# Antibody variants against a KaiB domain-containing protein

The binder covers a surface of the KaiB domain-containing protein where strands run between flanking helices and loops. Exposed hydrophobic side chains lie there among acidic and basic ones.

Target sequence: MNDTTSEDPVPETDPDRDPNHYHLRLYVAGQTTKSLAAMTNLKRFCEEHLAGRYDIEVVDLMKNPQLAAGDQILAIPTLVRRLPSPLKRIIGDLSNTEKVLVGLDIRPRADQP

Starting antibody Fv: VH: QVQLQESGPGLVKPSETLSLTCTVSGFSISGYDWHWVRQAPGKGLEWLGVIDYSGITVYNTPFTSRLTISVDTSKNQFSLKLSSVTAADTAVYYCARAAYVRDMHWGQGTLVTVSS VL: EIVLTQSPDFQSVTPKEKVTITCRASQSVFFLLHWYQQKPDQSPKLLIKHTDTLESGIPSRFSGSGSGTDFTLTINSLEAEDAATYYCQQALEYPLTFGQGTKLEIK

Co-folded model of the target and the binder:
């Protein structure tokens, strides 16, 4: 989104401009059981449903609490889909795959059933 | 192609402020995280700090009282100011862009020498 | 902060041989570890992100593996141009930290 050039066409394979590429941020507070579960569940979910088209950033708010303001985080753990727009949030340990799919509005690629 | 170019004085006197600018071309500065990292001669890499896409700054602990990172979107630049420098601050200074996973894409680096 | 310890600090290597560099973290960083190559008088260049994802344009002789606290960078069939210093970086938390570096030289 932020590196979009308004005058040039974006190549279809550019990951920064691919509407099927997901940029995810997981907010946690320390390495609690719930935070570890969220991390494990998220990695498994992405490999199963988003293989080859995701990036995961982790933000530990116990270490850097000021970073909560950027995405207006009110609960932890929280998963944020920052791209594609618009922003989506899911609270919890991400153990329910169907809830994560719906909450992140995960879409198949255009050329897939 | 994104290009990052550091600029500023190569020589700074002790107790003065080291001031560097990173000029970004090929991408808008908005929407990314922008870092400063330094490398003393013959030494490893030391992360100094970041200004993130939302304008929040985080500084490495030894530098919290001396370091300021800021962005000027109208010039597509971000900058570093390090106050009260000593010879220990002599290093090559790198600016870097981090996309989405704190993966750094580095500028060319500029040597700053702190000497009387 | 998270301390990264690389091994070895230095290695003199023969072309076409396999080289392994390790990085150990003082606490788990999950898969959030990157590798950089720095040739003499150059800035660092990203080789591998997230443990094992090869950056575009990096030769396939480079690979990464590991998880948690133990990570490995492997160069299969070393080339002369691979003489450089290699750094790991954890991407879990600020402050971002780097390993002390592993210098490879060609025999």
């Amino acid at each position: 989104m932020n590196d979009t050039t308004s005058e040039d066409p974006v190549p279809e394979t550019d990951p920064d401009r691919d509407p099927n590429h997901y940029h995810l941020r997981l907010y946690v507070a320390g390495q609690t059981t719930k935070s570890l579960a969220a991390m494990t569940n998220l990695k498994r979910f992405c490999e199963e449903h988003l293989a080859g088209r995701y990036d995961i950033e982790v933000v530990d708010l116990m270490k850097n609490p000021q970073l909560a303001a950027g995405d207006q985080i009110l609960a932890i753990p929280t998963l944020v889909r920052r791209l594609p727009s618009p922003l989506k949030r899911i609270i919890g340990d991400l153990s329910n795959t169907e809830k994560v799919l719906v909450g992140l509005d995960i879409r198949p690629r255009a050329d897939q059933p | 192609q994104v290009q990052l170019q550091e600029s500023g004085p190569g020589l700074v006197k002790p107790s003065e402020t080291l001031s560097l600018t990173c000029t970004v071309s090929g991408f808008s500065i908005s929407g990314y995280d922008w870092h400063w990292v330094r490398q003393a001669p013959g030494k490893g890499l030391e992360w100094l700090g970041v200004i993130d896409y939302s304008g929040i700054t985080v500084y490495n602990t030894p530098f919290t009282s001396r370091l300021t990172i800021s962005v000027d979107t109208s010039k597509n630049q971000f900058s570093l100011k390090l106050s009260s420098v000593t010879a220990a601050d002599t290093a090559v200074y790198y600016c870097a862009r981090a996309a989405y996973v704190r993966d750094m894409h580095w500028g060319q680096g500029t040597l700053v020498t702190v000497s009387s | 902060e998270i301390v990264l310890t690389q091994s070895p600090d230095f290695q003199s290597v023969t072309p076409k041989e396999k080289v392994t560099i390790t990085c150990r973290a003082s606490q788990s960083v999950f898969f959030l570890l990157h590798w950089y190559q720095q040739k003499p008088d150059q800035s660092p260049k990203l080789l591998i992100k997230h443990t094992d994802t090869l950056e575009s344009g990096i030769p396939s002789r480079f690979s990464g593996s590991g998880s948690g606290t133990d990570f490995t960078l492997t160069i299969n069939s070393l080339e002369a141009e691979d003489a450089a210093t290699y750094y790991c970086q954890q991407a879990l938390e600020y402050p971002l930290t780097f390993g002390q570096g592993t210098k490879l030289e060609i025999k």

The prefixes H: and L: mark the binder's heavy and light chains, and unprefixed residues belong to the target. Numbering runs sequentially along each chain and follows no antibody scheme. All structures and binding effects here are calculated, and only experiments could confirm them. Each variant is built on and compared with the incumbent, the best design so far.

## 1. H:Y32->R, H:I56->N and H:Y100->L

With H:Y32->R, H:I56->N and H:Y100->L, one in each heavy-chain CDR, predicted affinity decreases sharply. In the starting design, H:I56 rests against Q66 and L67, H:Y100 lies against H23 and L83, and H:Y32 grazes D16. The variant has no reliable pose. Polar asparagine may suit the L67 patch poorly, but the three effects cannot be separated.

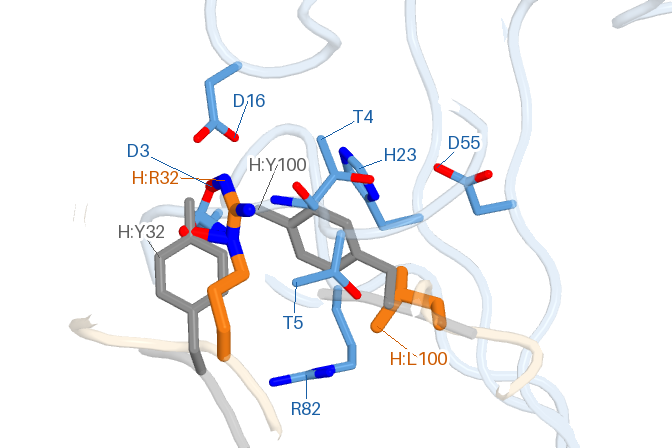
H:Y100->L and H:Y32->R, with old side chains in gray, new ones in orange, and target residues including D16, H23, D55 and R82 in blue. In every panel, a dashed line is a polar contact in that particular model; the text counts only contacts that most of the models share.

## 2. L:L32->N and L:K49->R

Pairing L:L32->N in CDR-L1 with the framework substitution L:K49->R gives a much poorer predicted binder. The incumbent's L:L32 contacts the strand residue V58, while L:K49 only brushes D55. The new contacts are uncertain, though placing an amide against a hydrophobic valine is a plausible cost.

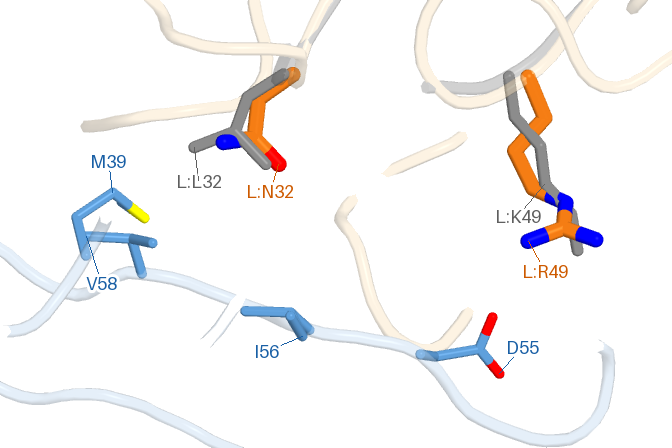
L:L32->N and L:K49->R overlaid on the incumbent's pose, near M39, D55, I56 and V58.

## 3. H:Y100->P, H:D103->N and L:L32->M

The variant carrying H:Y100->P and H:D103->N in CDR-H3, plus L:L32->M, outperforms the incumbent in silico. Where leucine meets only V58, the longer, flexible L:M32 lies along I56, E57 and V58. H:P100 gives up the tyrosine's packing, and neither residue at H:103 holds a steady contact.

The pose also shifts. H:D33 gains a salt bridge to R25, the H:G31 backbone hydrogen-bonds to R82, and H:Y53 trades its hydrogen bond with R25 for one with the G70 backbone. Both the wider strand coverage and the new seating may contribute. All three substitutions carry forward.

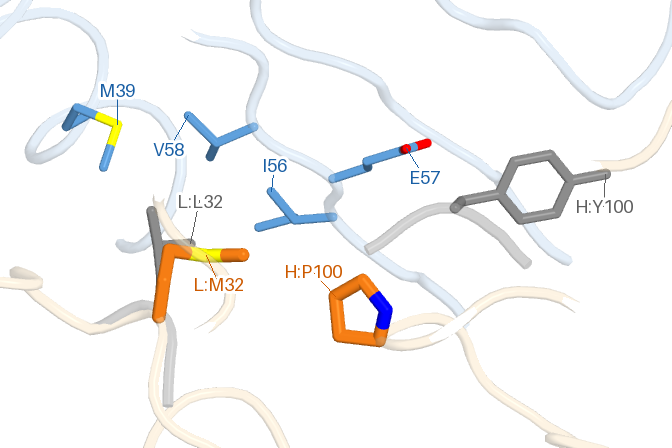
H:Y100->P and L:L32->M with M39, I56, E57 and V58, the old binder superimposed on the new pose.

## 4. H:G26->S, H:Y53->L and H:V58->Y

The calculation strongly disfavors H:G26->S combined with H:Y53->L and H:V58->Y. In the incumbent's CDR-H2, H:Y53 hydrogen-bonds to G70 and D71 and leans on R82, while H:V58 meets L67. H:G26 has no stable partner. No dependable pose emerges, but leucine lacks tyrosine's hydroxyl and ring, and a tyrosine at H:58 may be too bulky.

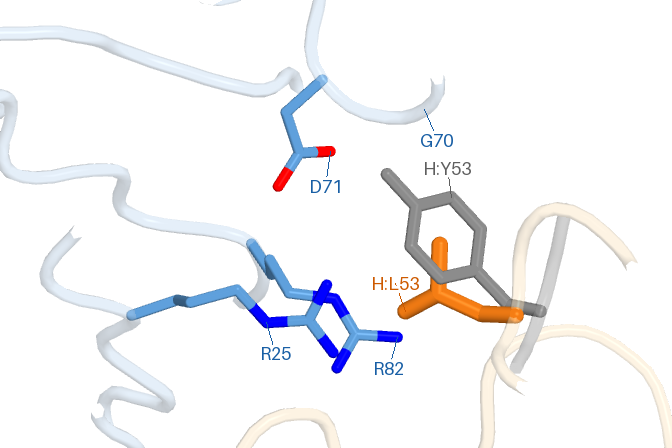
H:Y53->L placed on the incumbent's pose, beside R25, G70, D71 and R82.

## 5. H:F27->W, L:H50->Q and L:E93->D

Together, H:F27->W, L:H50->Q and L:E93->D underperform by a wide margin in silico. The incumbent's L:H50, in CDR-L2, covers Y54 through I56 and hydrogen-bonds to the I56 backbone. L:E93 pairs with K63 near the acidic D60, and H:F27 makes no lasting contact. Losing the histidine ring or shortening the acid could matter, although the variant cannot be placed with confidence.

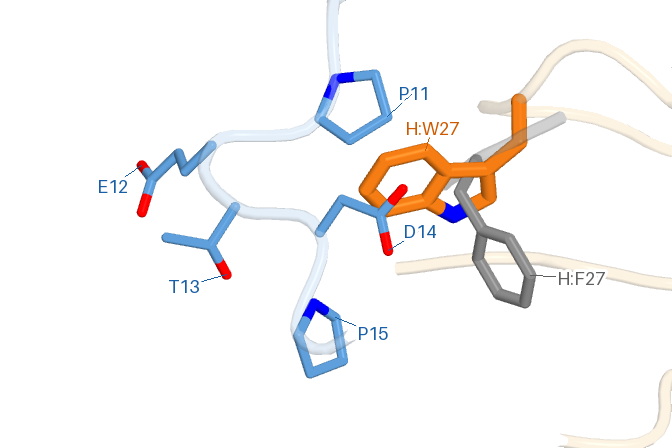
H:F27->W beside the target segment from P11 to P15.

## 6. H:V58->N and H:R102->A

After H:V58->N and H:R102->A, predicted affinity decreases steeply. The substitutions remove a hydrophobic partner of L67 and the CDR-H3 arginine that forms a salt bridge with D55. Either loss could be responsible, and the modelled pose is too uncertain to say more.

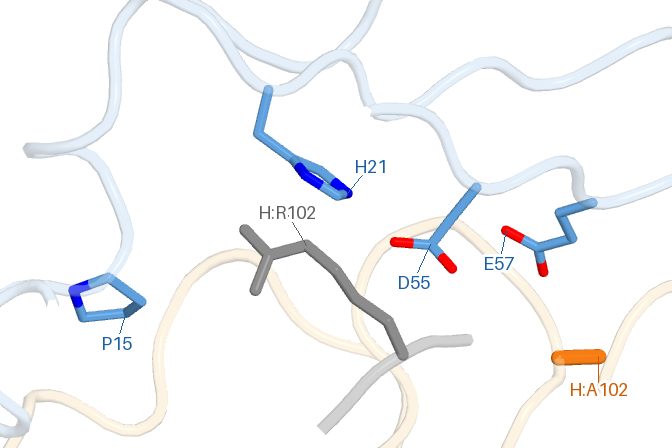
H:R102->A mapped onto the incumbent's pose, with P15, H21, D55 and E57.

## 7. H:S54->E and H:V58->L

The CDR-H2 substitutions H:S54->E and H:V58->L make a far poorer predicted binder. Locally, both add contacts: glutamate hydrogen-bonds to the backbone of G70, which serine only skims, and leucine reaches Q66 as well as L67. However, H:Y53 loses its own bond to G70, and H:I56 comes off L67. The new side chains appear to displace their neighbors from more useful interactions.

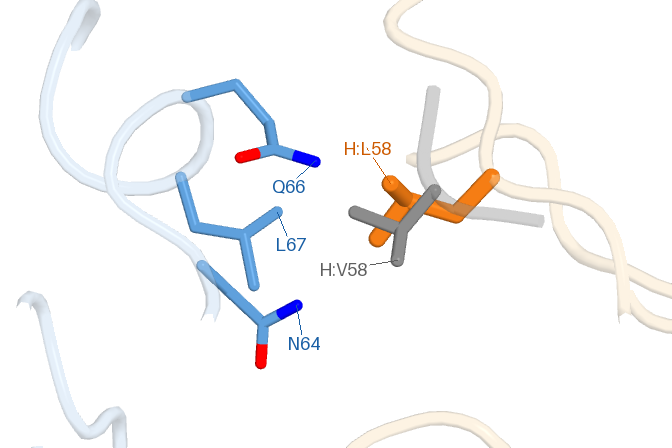
H:V58->L next to N64, Q66 and L67.

## 8. H:R102->Q and L:Y94->K

With H:R102->Q and L:Y94->K, predicted affinity increases. H:Q102 gives up the salt bridge to D55 and only grazes I56 and E57. In CDR-L3, lysine loses tyrosine's contact with N64 but keeps L67 and adds a salt bridge to E57.

Lysine seems well suited here, offering a hydrocarbon stem to L67 and a positive tip to an acid that lies close to the binder's own H:D33. Both substitutions join the incumbent.

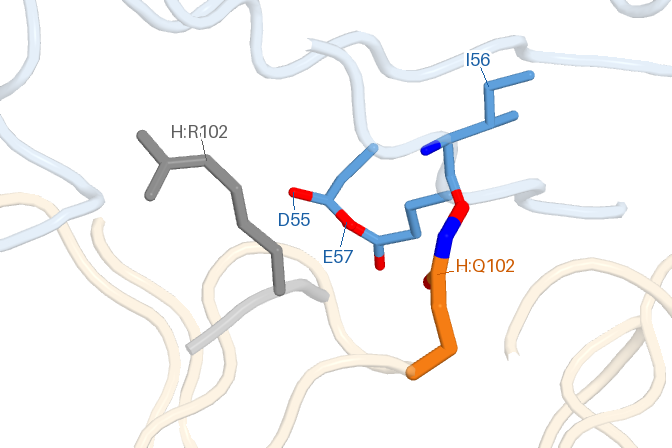
H:R102->Q near D55, I56 and E57, with the old binder overlaid on the new pose.

## 9. H:F27->T, H:S28->D and H:D33->E

The CDR-H1 set H:F27->T, H:S28->D and H:D33->E is disfavored by the calculation. Threonine turns a glancing contact with D14 into a hydrogen bond, and H:28 remains unengaged. H:D33 bridges both R25 and R82, whereas glutamate keeps only R25 and is still near E57. H:Y53 also swaps its G70 bond for one to R25. The shorter acid probably fits this arginine pair better.

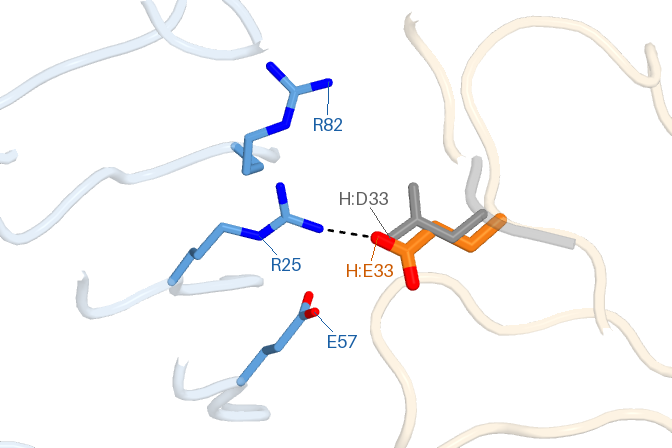
H:D33->E among R25, E57 and R82.

## 10. H:V101->R and L:T53->V

Introducing H:V101->R and L:T53->V yields a better predicted binder. In CDR-H3, valine rests on E57, while arginine extends to the target's acidic N-terminal loop. It forms a salt bridge with D16, hydrogen-bonds to the P15 backbone and lies against P15, D16 and H23.

In CDR-L2, L:53 stays at the fringe of K43, E47 and Y54. Arginine is therefore the likelier source of the gain, though it is not tested alone. Both substitutions are kept.

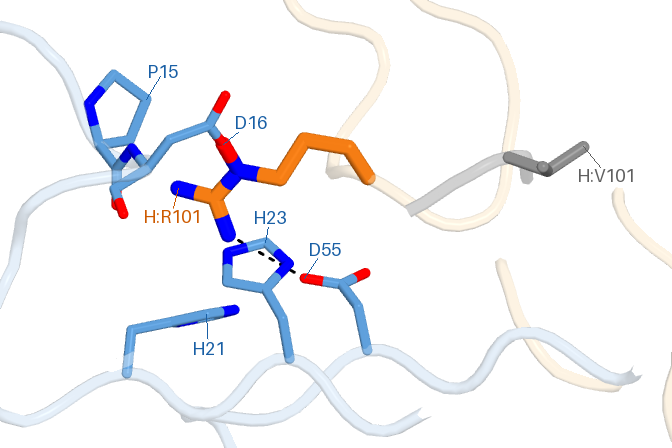
H:V101->R with P15, D16, H21, H23 and D55, the old binder aligned to the new pose.

## 11. H:Y53->N and H:I56->L

The variant with H:Y53->N and H:I56->L underperforms heavily in silico. The incumbent's tyrosine engages R25, G70, D71 and R82, and its isoleucine covers Q66 and L67. Neither replacement holds a steady contact. The pose moves, separating H:G31 from R82, H:R101 from H23 and L:M32 from E57. These CDR-H2 side chains apparently help seat the whole Fv.

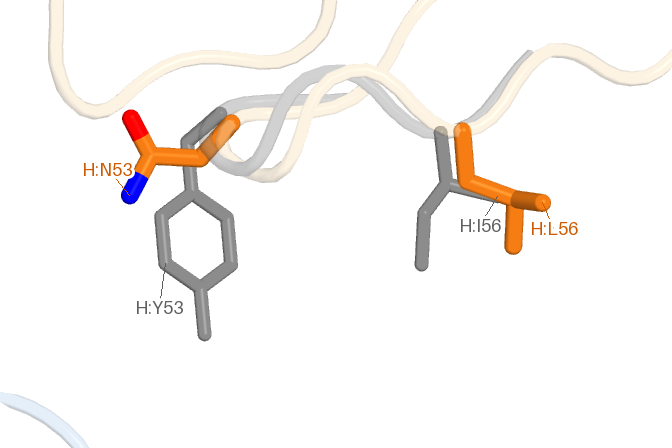
H:Y53->N and H:I56->L, with the old binder set on the new pose and no target residue near enough to draw.

## 12. H:Y32->N and H:P100->L

Predicted affinity decreases with H:Y32->N and H:P100->L. The incumbent's H:Y32 hydrogen-bonds to D14 and R17 and lies against the latter, and the shorter asparagine keeps none of this. H:L100 gains a backbone hydrogen bond to H23 where proline only brushes D55, which seems too little to compensate.

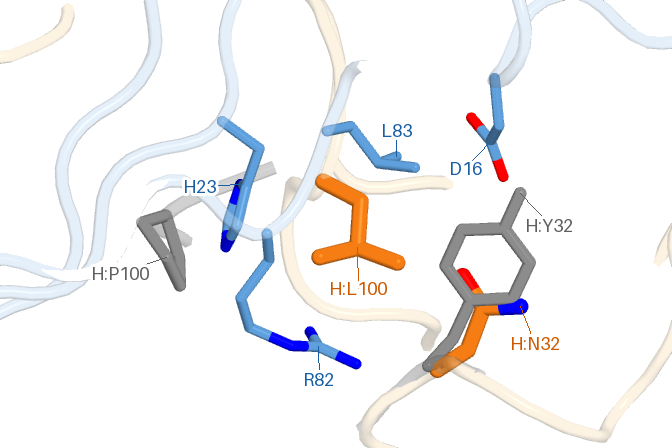
H:P100->L and H:Y32->N near D16, H23, R82 and L83, with the old binder fitted to the new pose.

## 13. H:V58->Y and L:K94->Y

Combining H:V58->Y with the reversion L:K94->Y is strongly disfavored by the calculation. L:Y94 retains L67 but cannot form the salt bridge to E57. H:Y58 meets Q66 instead of L67, and packing is lost between H:I56 and L67, H:Y53 and R25, and H:R101 and P15. As in variant 7, a larger residue at H:58 may crowd its neighbors, here alongside the loss of a charge pair.

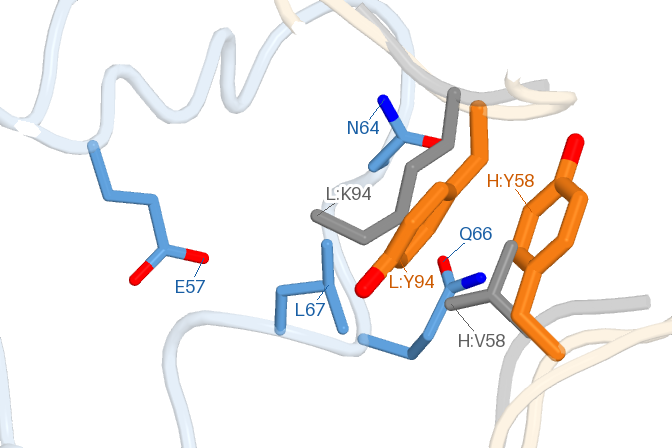
L:K94->Y and H:V58->Y around E57, N64, Q66 and L67.

## 14. H:S30->M and H:P100->E

H:S30->M together with H:P100->E produces a much poorer predicted binder. Methionine loses serine's faint contact with R17. Glutamate, replacing a proline that hardly meets the target, gains a salt bridge to R82. Meanwhile H:Y53 loses its G70 bond, H:R101 leaves H23 and L:M32 leaves I56. Proline's value may lie in restraining the shape of CDR-H3, which would also fit variants 3 and 12.

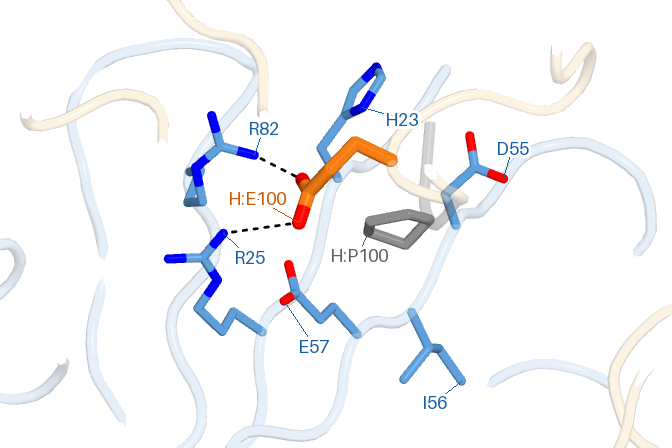
H:P100->E with H23, R25, D55, I56, E57 and R82.

## 15. H:S28->T and H:Y32->G

With H:S28->T and H:Y32->G, the design underperforms in silico. H:28 has no steady partner in either form, while glycine removes the tyrosine's interactions with D14 and R17. The H:G31 bond to R82 also disappears, as does packing of H:Y53 against R25 and H:R101 against H23. The missing ring and a more flexible CDR-H1 are both plausible causes.

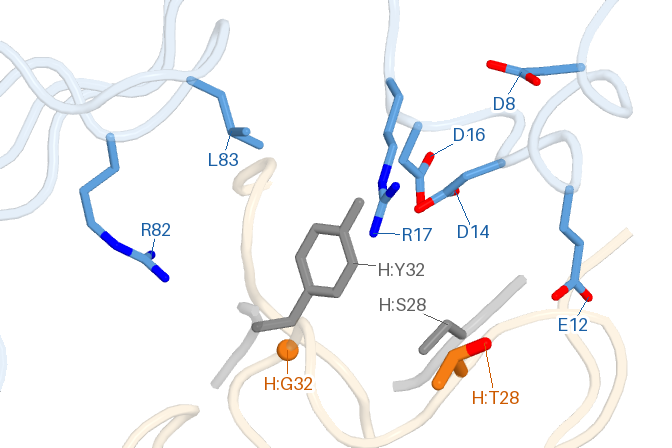
H:Y32->G and H:S28->T with target residues including D14, D16, R17 and R82.

## 16. H:S28->K and H:D52->F

H:S28->K and H:D52->F leave predicted affinity essentially unchanged. H:K28 finds no lasting contact. In CDR-H2, phenylalanine settles against R25 and L67, where aspartate only skims L67. H:R101 gains a backbone hydrogen bond to D55 but loses H23, and H:Y53 comes off R25. Gains and losses appear to cancel, and the incumbent stays.

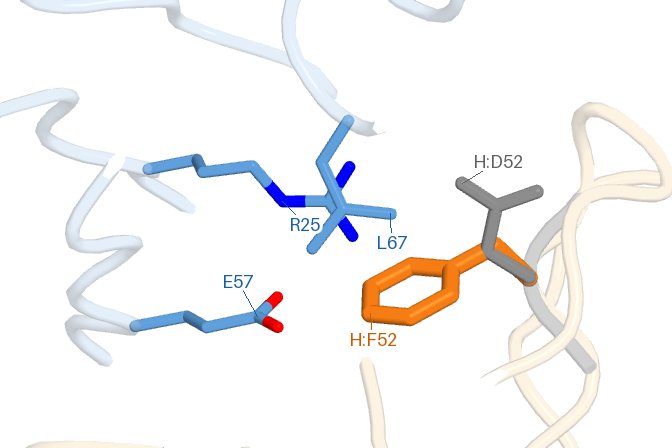
H:D52->F beside R25, E57 and L67.

## 17. H:F27->D, H:R101->H and L:K49->Y

The substitutions H:F27->D, H:R101->H and L:K49->Y bring a large decrease in predicted affinity. H:D27 replaces packing against D14 with a negative charge near D14 and D16. H:H101 loses arginine's hold on P15, D16 and H23 and merely grazes H21. L:Y49 exchanges a salt bridge to D55 for a light touch on Y54, and the H:G31 bond to R82 is lost too. Each substitution plausibly worsens the charge match to this acidic region.

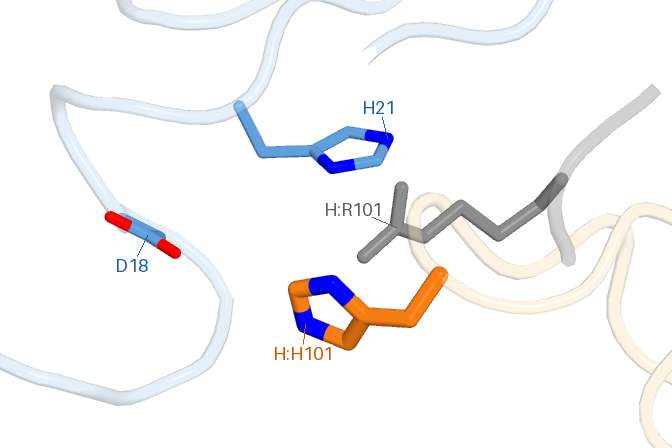
H:R101->H near D18 and H21, with the old binder superimposed on the new pose.

## The final design and what the target wants

Variant 10 is the best overall and a far better predicted binder than the start, with a confidently modelled interface. It carries H:Y100->P, H:V101->R, H:R102->Q, H:D103->N, L:L32->M, L:T53->V and L:Y94->K.

Final sequence: VH: QVQLQESGPGLVKPSETLSLTCTVSGFSISGYDWHWVRQAPGKGLEWLGVIDYSGITVYNTPFTSRLTISVDTSKNQFSLKLSSVTAADTAVYYCARAAPRQNMHWGQGTLVTVSS VL: EIVLTQSPDFQSVTPKEKVTITCRASQSVFFMLHWYQQKPDQSPKLLIKHTDVLESGIPSRFSGSGSGTDFTLTINSLEAEDAATYYCQQALEKPLTFGQGTKLEIK

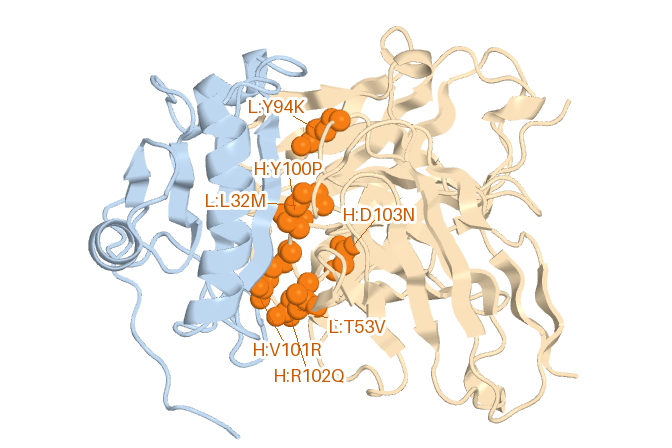
The whole final complex, with the target in pale blue, the binder in pale orange and side chains that differ from the start as orange spheres.

Because the substitutions come in groups, preferences at single positions are inferences. Along the target's Y54 to V58 strand, the predictions favor a flexible hydrophobic side chain at L:M32 and a hydrogen-bonding ring at L:H50. The unvaried aromatics L:F30 and L:F31 cover the adjoining helix around M39. On the Q66 to D71 helix, the preferred arrangement is tyrosine at H:53 with the compact, branched H:I56 and H:V58 against L67.

The calculations also favor matched charges: long basic side chains at H:R101 for D16, L:K94 for E57 and L:K49 for D55, and a short acid at H:D33 for R25 and R82. Tyrosine at H:32 suits D14 and R17, and proline at H:100 may support the loop despite making little contact.

The predictions argue against enlarging H:58, shrinking H:Y32 or H:Y53, putting polar amides against V58 or L67, and adding an acid beside D14 and D16. A new hydrogen bond or salt bridge tends not to raise predicted affinity when it comes at the expense of several established contacts.